# Swapping Residues in a Nanobody Against a Tetratricopeptide Repeat Protein

## The target and its site

The target is a tetratricopeptide repeat protein from Flammeovirgaceae, and the chain used here may be only one domain of it. The binder is a nanobody of 112 residues. Both chains are numbered sequentially, so the nanobody numbers follow no antibody scheme.

Target sequence: MSGNNSTDKLAEEFKKVKANIRKLKETGFFKEGIAIINEISKVSFDFDIHVAKNTPEEDLMVLLEDHRQLNYFQLNILAELLMLEGEIYYEMKNYEDSKICHEVALRIFMHIDERDENPYSIDIMDRMTKNMEMLQRIKTEMNK

Starting nanobody sequence: EVQLVESGGGLVQAGGSLRLSCVASGITISKRLLAWYRQPPGNERDWVATIAGKSSKVADSVKGRFTVSRDNAKNTLYLQMNSLEPEDTATYYCWDNKEEIWGQGTLVTVSS

The predicted pose of the binder on its target:
């Protein structure tokens, strides 16, 4: 049976969590937003999101897919969490941590786009484009 | 040394078509996140299209008229522009996300 009730529940919960994190960002509760992101990674994946952020680009997907055995849905959620964290760091003017978050998120989304037939290809392209544009904005901010 | 070189711009009448090329050297473009931007005279650079592994997307303003593609054998990114309008007049640039570099640009002028 390919359907997974725990995956469906996680998708529904994740939609609400994203909205909450965005509200925290919009209202200036940055540390609280980051704390929620870190907790979700630990609770949902038994995974410390900082490990992904500290893994060299060439080793990232071996870590996530082969060793941690994250499936497609989990990889997508992790990448979206990284995008949100990166947005928060950007608002905090912490451009170094923002850059890392968006780079790691983008690498994961690009892997998803490459690996198989993606029924949500337009959604992935939108997220990759948004990450690319954030990285351009970050570069502008980091260059005096 | 990574380099992106755009070509194919020029003067075209409204309703016409052009195909822009962005030839890459120092990188292999397959699987890379690449983009086209344009800068209308006196305006900011606007996003036009993005292409990644298997997927691509164009801006709403050019949807149905512009198509982005790549030819891995020629290490070249393309922008096919159909049904051109005077509002498409701009310098067009390609962008490689990983190296964070722009090409030099190619000017497209669409006359009415």
């Amino acid at each position: 049976m390919s359907g997974n009730n725990s995956t469906d529940k996680l998708a529904e919960e994740f939609k609400k969590v994203k909205a909450n994190i965005r509200k925290l960002k919009e209202t200036g509760f940055f540390k609280e937003g980051i704390a929620i992101i870190n907790e979700i990674s630990k609770v949902s994946f038994d995974f410390d999101i900082h490990v992904a952020k500290n893994t060299p680009e060439e080793d990232l997907m071996v870590l996530l897919e082969d060793h941690r055995q994250l499936n497609y849905f989990q990889l997508n959620i992790l990448a979206e969490l990284l995008m949100l964290e990166g947005e928060i760091y950007y608002e905090m003017k912490n451009y170094e941590d923002s850059k890392i978050c968006h780079e790691v998120a983008l690498r994961i989304f690009m892997h998803i786009d490459e690996r198989d037939e993606n029924p949500y290809s337009i959604d992935i392209m939108d997220r990759m484009t948004k990450n690319m544009e954030m990285l351009q904005r970050i570069k502008t901010e980091m260059n005096k | 040394e990574v380099q992106l070189v755009e070509s194919g711009g020029g003067l075209v009448q409204a309703g016409g078509s052009l195909r822009l090329s962005c030839v890459a050297s120092g990188i292999t473009i397959s699987k890379r996140l690449l983009a086209w931007y344009r800068q209308p005279p006196g305006n900011e650079r606007d996003w036009v299209a993005t292409i990644a592994g298997k997927s691509s997307k164009v801006a709403d303003s050019v949807k149905g008229r512009f198509t982005v593609s790549r030819d891995n054998a020629k290490n070249t990114l393309y922008l096919q522009m159909n049904s051109l309008e005077p509002e498409d007049t701009a310098t067009y640039y390609c962008w490689d996300n990983k190296e964070e570099i722009w090409g030099q640009g190619t000017l497209v002028t669409v006359s009415s």

Every structure and every binding outcome below is computed, resting on a modelled interface score; nothing has been measured.

The site lies mostly on helices of the target. It offers a greasy patch of L106, M110, M125, M128 and M132, bordered by acidic residues, chiefly D113, E114, D126 and E133. In the starting model, binder residues L33 and A35 (CDR1) and W95 and N97 (CDR3) pack against the patch, as do T50 and A52 (CDR2). K57 (CDR2) pairs its charge with target D126, and the backbones of G53 and K54 hydrogen-bond to D113. Each candidate below modifies the current lead, the best design so far, which at first is the starting nanobody.

## N97->H with E100->S

The pair N97->H and E100->S, both in CDR3, likely disfavors complex formation, with a large predicted drop from the starting design. In the lead, N97 packs on target M132, while E100 forms a salt bridge with K99 and packs on K139, despite lying near the like-charged E103. The model finds no reliable placement for either new side chain. Serine carries no charge to pair with K99, a plausible part of the loss, but the swaps are not separated. The lead stays unchanged.

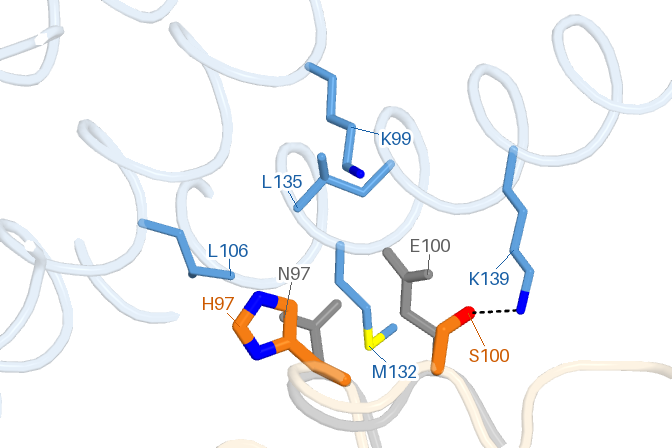
N97->H and E100->S in close-up, with the old side chains gray, the new ones orange and target residues K99, L106, M132, L135 and K139 blue. In every panel, a dashed line is a polar contact in that particular model; some don't hold up in repeat predictions, and the text doesn't count them.

## R32->D with A52->S

R32->D (CDR1) and A52->S (CDR2) / the target: favorable, by a plain predicted margin. Residue 32 only grazes target M110 before and after, and S52 packs on M125 and M128 just as A52 did. Nearby, L33 adds packing on M128, but the backbone hydrogen bonds from G53 and K54 to D113 disappear. These contacts do not clearly explain the gain, and neither swap can claim it alone. Both are carried forward, giving a new current lead with D32 and S52.

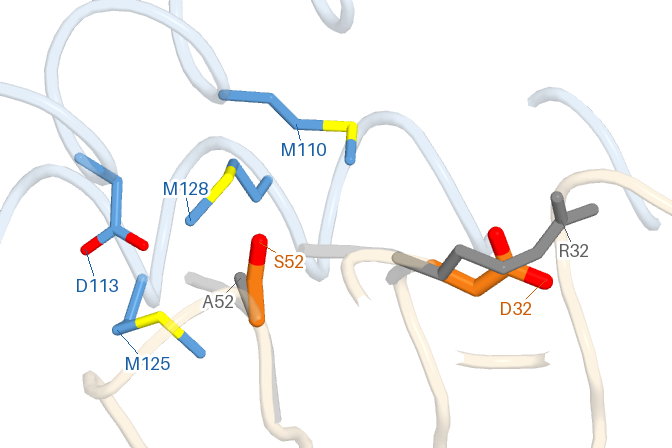
R32->D and A52->S in close-up, with target residues M110, D113, M125 and M128.

## A35->V with K57->Q

Scoring of A35->V (CDR1) with K57->Q (CDR2) against the target places the candidate far below the current lead, as a prediction. A35 packs on target M132; K57 packs on M125 and forms a salt bridge with D126. Neither replacement settles into a dependable modelled position. The bulk that valine adds beside M132 is a likely cause, though this pair cannot separate it from the change at 57. Neither swap is kept.

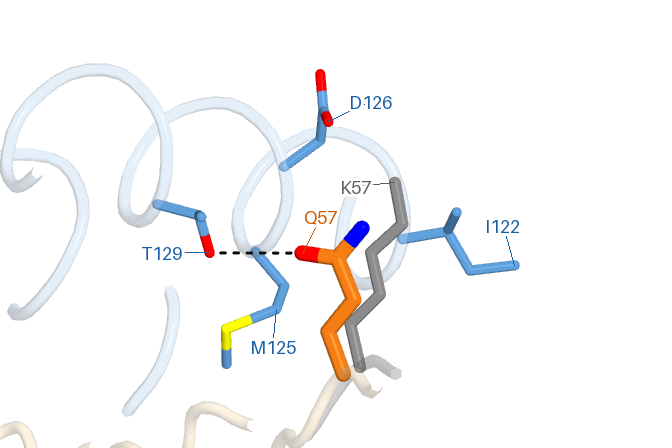
K57->Q in close-up, with target residues I122, M125, D126 and T129.

## L33->V with S52->L

L33->V (CDR1) with S52->L (CDR2) likely disfavors complex formation, and the predicted loss is large. In the lead, L33 packs on target L106, M110, M128 and M132, and S52 on M125 and M128. The model cannot place V33 or L52 with confidence. One swap shortens a greasy side chain and the other puts a bulky one where a small one sat, so a mismatch in size is the likely trouble. Which swap matters more is unresolved, and the lead keeps L33 and S52.

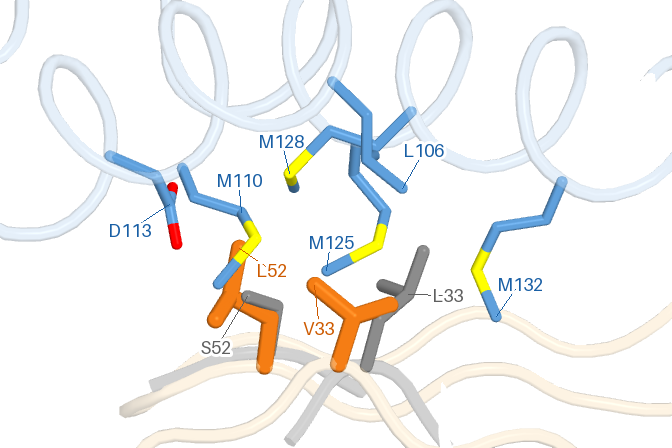
L33->V and S52->L in close-up, with target residues L106, M110, D113, M125, M128 and M132.

## S52->D with S55->N

S52->D and S55->N, both in CDR2 / the target: unfavorable, with a large predicted loss against the current lead. D52 still packs on target M125 and M128, but now sits near D113, which carries the same negative charge. N55 keeps the hydrogen bond to D113 and the packing on M125 that S55 had, and also packs on D113. Elsewhere, binder E100 loses its salt bridge with K99. Repulsion between D52 and D113 is the likeliest reason, though the swaps came together. Neither is carried forward.

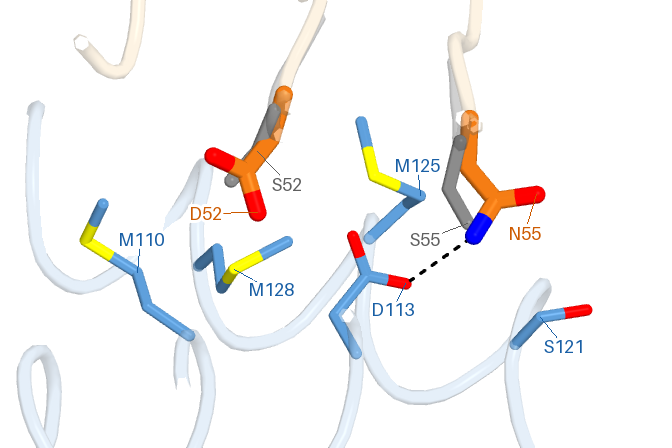
S52->D and S55->N in close-up, with target residues M110, D113, S121, M125 and M128.

## L33->R

Scoring of L33->R against the target places it far below the current lead in the predictions. This is a lone swap, so the result belongs to position 33 itself. L33 packs on target L106, M110, M128 and M132; R33 has no trustworthy modelled placement. A long, positively charged side chain probably suits this greasy methionine patch poorly. L33 stays.

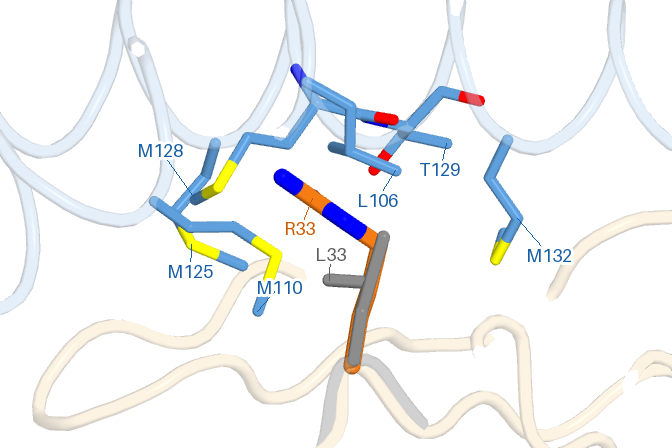
L33->R in close-up, laid onto the earlier design's pose, with target residues L106, M110, M125, M128, T129 and M132.

## S52->N with S55->G

S52->N with S55->G, again in CDR2, likely disfavors complex formation, by a large predicted margin. N52 gains a hydrogen bond to target D113 and keeps M125, but gives up M128. G55 has no side chain with which to replace the hydrogen bond from S55 to D113, and it only brushes M125. Further off, L33 loses L106, and Y37 loses both its packing on M132 and its hydrogen bond to E133, while W47 gains packing on E133. The missing side chain at 55 may contribute, but the pair leaves that open. The lead retains both serines.

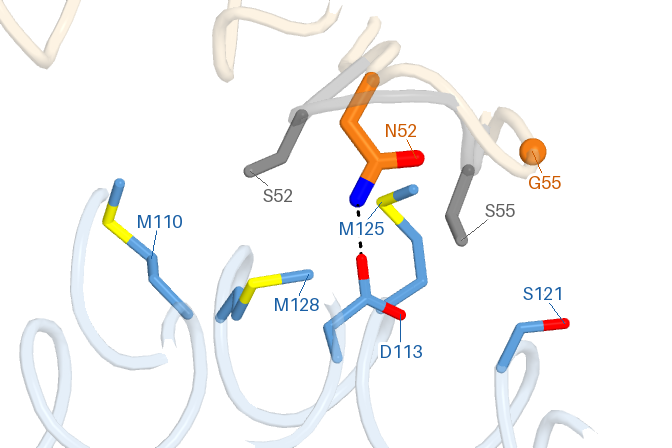
S52->N and S55->G in close-up, with target residues M110, D113, S121, M125 and M128.

## A35->P with S55->T

A35->P (CDR1) and S55->T (CDR2) / the target: unfavorable, again with a large predicted loss relative to the lead. A35 packs on target M132, while S55 hydrogen-bonds to D113 and packs on M125. The model commits to no position for P35 or T55. Both new side chains are larger than the old, and the added bulk is a likely but unproven reason. Neither swap is retained.

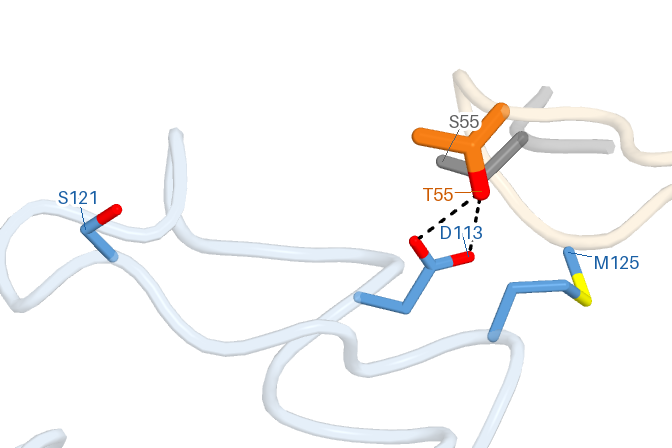
S55->T in close-up, with target residues D113, S121 and M125.

## K57->Q

Scoring of K57->Q alone against the target places it above the current lead, a plain predicted improvement. Q57 gives up the salt bridge with target D126, but hydrogen-bonds to both D126 and T129 and packs on M125 and D126. The backbone of K54 also regains its hydrogen bond to D113. Glutamine's neutral, polar side chain probably suits this mixed surface better than lysine's charge. Because Q57 is favorable by itself on the same background, the earlier failure with A35->V points to V35, or to its combination with Q57. Q57 joins the lead.

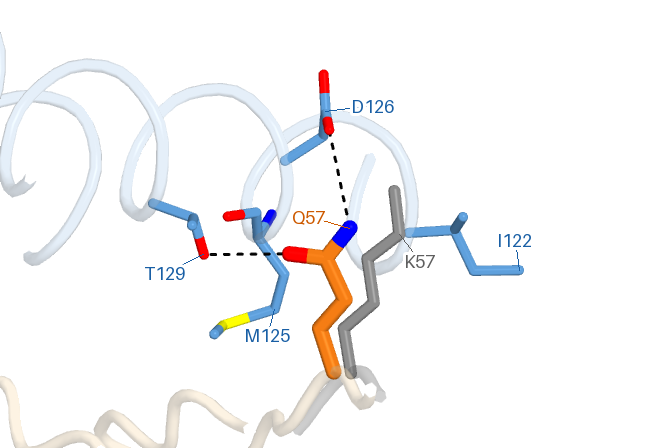
K57->Q in close-up, with target residues I122, M125, D126 and T129.

## K54->R

K54->R (CDR2) likely leaves complex formation unaffected: the candidate is predicted to be about level with the lead. K54 packs on target E114, forms a salt bridge with D116 and hydrogen-bonds to D113 through its backbone. R54 keeps the first two, loses the third, packs on D113 and adds a side-chain hydrogen bond to the backbone of E114. S52 also gains a hydrogen bond to D113. The shared positive charge likely explains the similar result. The lead keeps K54.

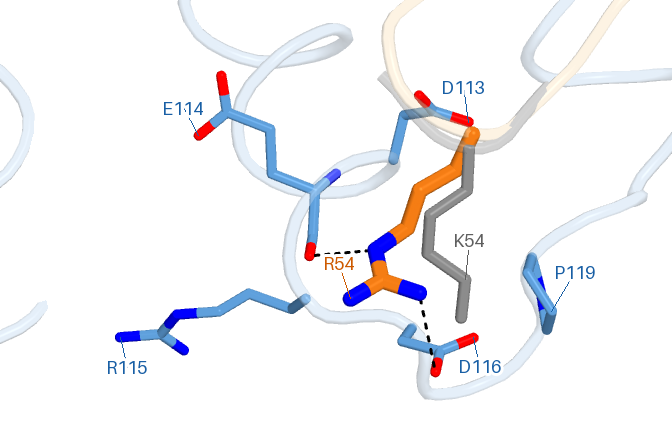
K54->R in close-up, with target residues D113, E114, R115, D116 and P119.

## I29->L

I29->L (CDR1) / the target: no effect predicted, or close to none, against the current lead. Neither side chain has a steady contact with the target, which fits the level outcome. Small changes appear in CDR2: S52 gains a hydrogen bond to target D113 but loses its packing on M128, and K54 loses its backbone bond to D113. I29 remains in the lead.

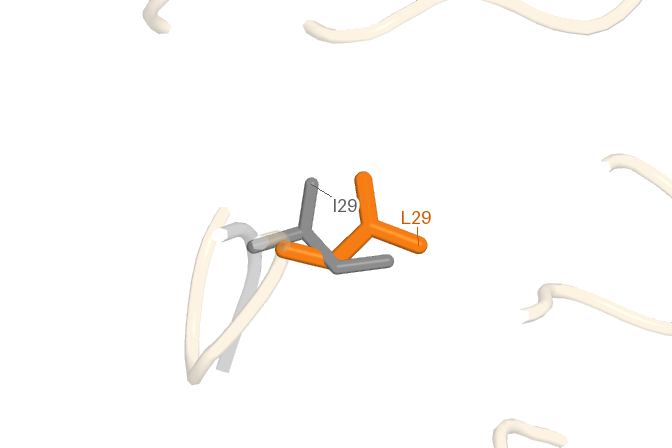
I29->L in close-up, where no target residue is close enough to be drawn.

## Q57->I with W95->N

Scoring of Q57->I (CDR2) with W95->N (CDR3) against the target places the candidate far below the current lead, by prediction. Q57 hydrogen-bonds to target D126 and T129, and W95 packs on M132 and Q136. Neither new residue gets a reliable modelled position. Isoleucine's side chain cannot hydrogen-bond, and asparagine lacks tryptophan's broad aromatic surface; either loss could be responsible. Q57 and W95 both stay.

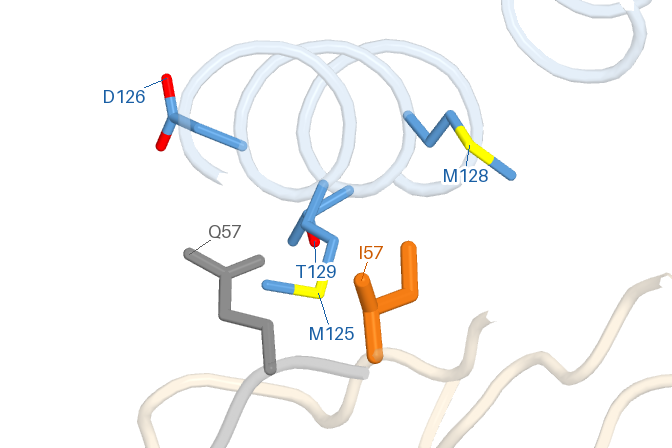
Q57->I in close-up, with target residues M125, D126, M128 and T129.

## D32->S with L33->F

D32->S with L33->F, neighbors in CDR1, likely disfavors complex formation, and the predicted loss is large. S32 grazes target M110 just as D32 did. F33 keeps every methionine and leucine contact of L33 and adds M125. Around it, T50 trades packing on M125 for packing on T129 and M132, Y37 gains packing on Q136, and S52 loses M128. The larger aromatic ring may disturb its neighbors, but these contacts do not account for so large a loss. The lead is unchanged.

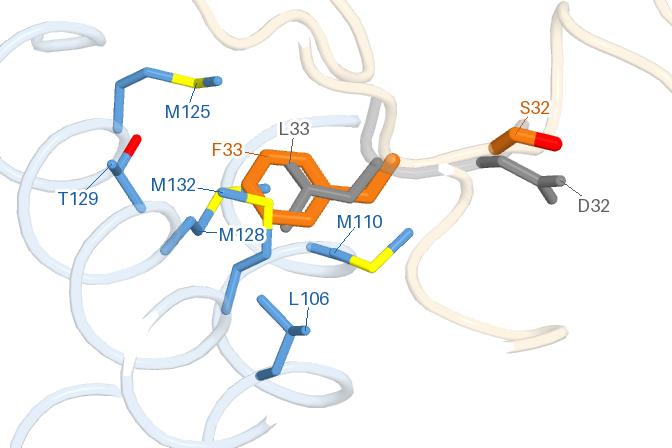
D32->S and L33->F in close-up, with target residues L106, M110, M125, M128, T129 and M132.

## S52->G with G53->S

S52->G and G53->S, side by side in CDR2 / the target: favorable, a plain predicted gain over the current lead. G52 only grazes M125 and M128, where S52 packed. S53, however, packs on target E114 and hydrogen-bonds to D113 through its backbone. K31 gains a salt bridge with E114, K54's side chain bonds to the backbone of E114, and S55 adds a backbone bond to D113; K54's salt bridge with D116 is lost. The richer polar contact with D113 and E114 likely outweighs the lost packing, though the swaps are not separated. Both enter the lead.

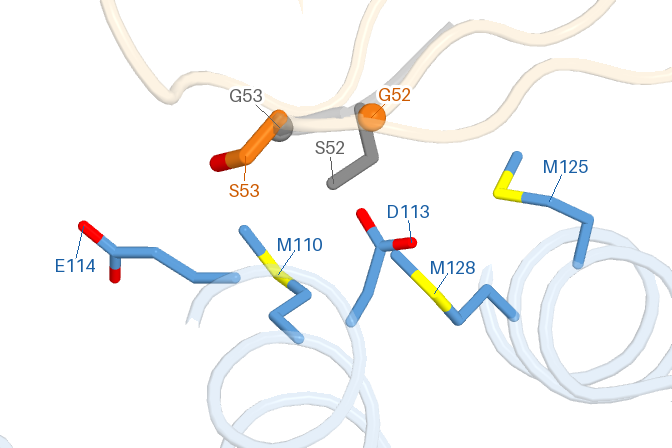
S52->G and G53->S in close-up, with target residues M110, D113, E114, M125 and M128.

## K54->R on the G52, S53 background

Scoring of K54->R against the target places it level with the current lead, as far as the model can tell. K54 now forms a salt bridge with target E117; R54 packs on E117 without that bridge. Both pack on D113 and E114, and both keep the backbone bond to D113 and the side-chain bond to the backbone of E114. With charge and most contacts preserved, a similar outcome is unsurprising. K54 stays.

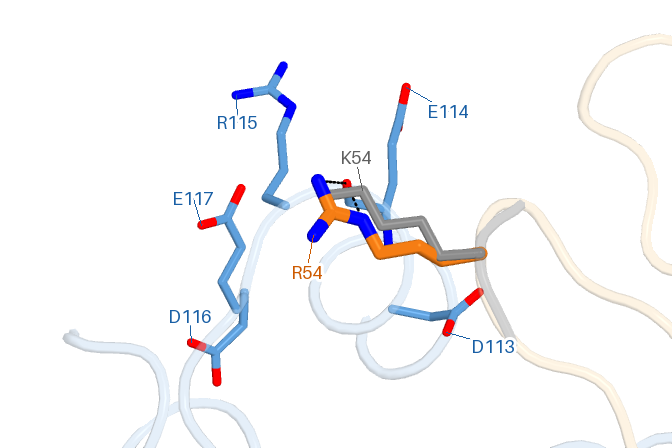
K54->R in close-up, with target residues D113, E114, R115, D116 and E117.

## K54->R with E99->H

K54->R (CDR2) with E99->H (CDR3) likely leaves complex formation unaffected, staying about level with the lead. R54 again loses the salt bridge with target E117, and its side chain now bonds to the backbones of D113 and D116 rather than E114. Residue 99 has no steady target contact as glutamate or histidine, so its change of charge probably matters little. Neither swap is adopted.

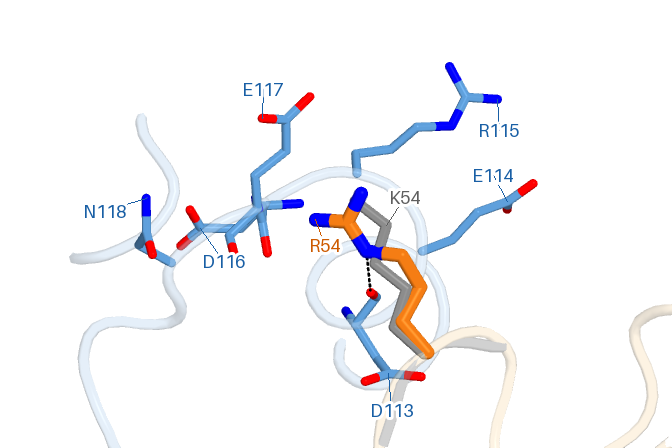
K54->R in close-up, with target residues D113, E114, R115, D116, E117 and N118.

## I29->L with K31->G

I29->L and K31->G, both in CDR1 / the target: no effect of note is predicted relative to the lead. L29, like I29, makes no steady contact. G31 loses the salt bridge that K31 forms with target E114 and merely grazes M110, while W47 gains packing on E133. That salt bridge probably contributes little, unless another change offsets its loss. The lead keeps I29 and K31.

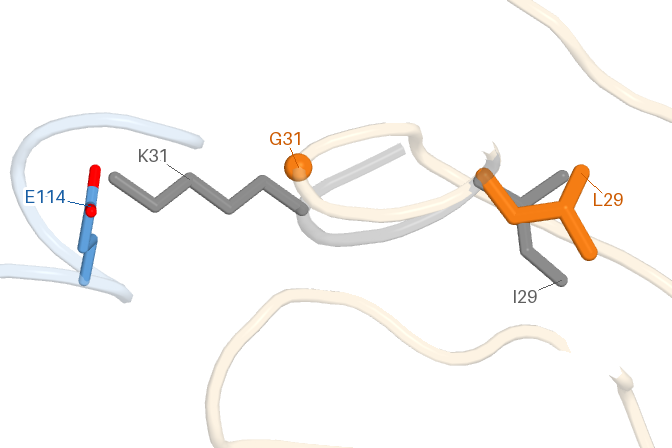
I29->L and K31->G in close-up, with target residue E114.

## The best design

The best design is therefore the lead formed by S52->G with G53->S. It differs from the start by R32->D, A52->G (reached through serine), G53->S and K57->Q, and is predicted to bind far better than the start.

Best design sequence: EVQLVESGGGLVQAGGSLRLSCVASGITISKDLLAWYRQPPGNERDWVATIGSKSSQVADSVKGRFTVSRDNAKNTLYLQMNSLEPEDTATYYCWDNKEEIWGQGTLVTVSS

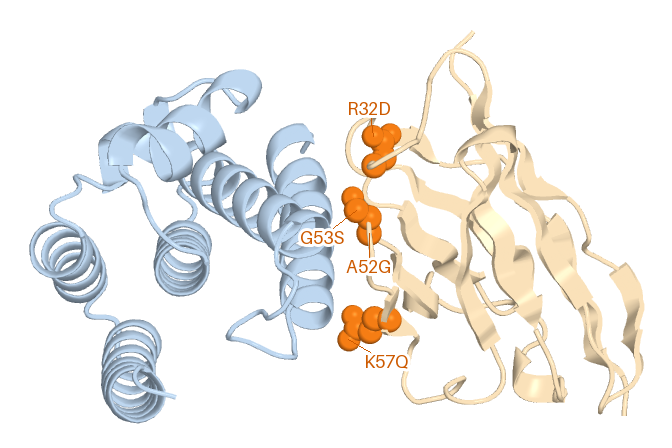
The whole complex, with the target pale blue, the binder pale orange and the side chains that differ from the start shown as orange spheres.

## What this target wants from a binder

The predictions favor a greasy center with a polar rim. At binder position 33, they favor leucine against the methionine patch: arginine fails alone, and valine and phenylalanine fail in pairs. Position 35, facing M132, favors small alanine. Valine is the likely culprit in its pair, while proline's failure is shared with another swap.

In CDR2, position 52 favors something small: serine and glycine appear in favorable pairs, while leucine, aspartate and asparagine appear in unfavorable ones. Serine at 53 looks useful beside D113 and E114, though it was tested only together with G52. Serine at 55 is best left alone, since asparagine, glycine and threonine all sit in losing pairs. Position 57 favors a neutral side chain that can hydrogen-bond to D126 and T129; glutamine's advantage over lysine is the clearest single gain.

Position 54 accepts lysine or arginine, so a positive charge facing the acidic rim is reasonable. The salt bridge from K31 seems dispensable, and positions 29 and 99 tolerate the changes tried. Aspartate at 32 came with a gain, but its own share is unknown. In CDR3, keeping W95, N97 and E100 is the cautious choice, as their replacements failed only in pairs.

What to avoid, on these predictions, is charge within the methionine patch, extra bulk at 35 or 52, and a negative charge at 52 facing D113. Filling more contacts is no guarantee either, as the phenylalanine candidate shows.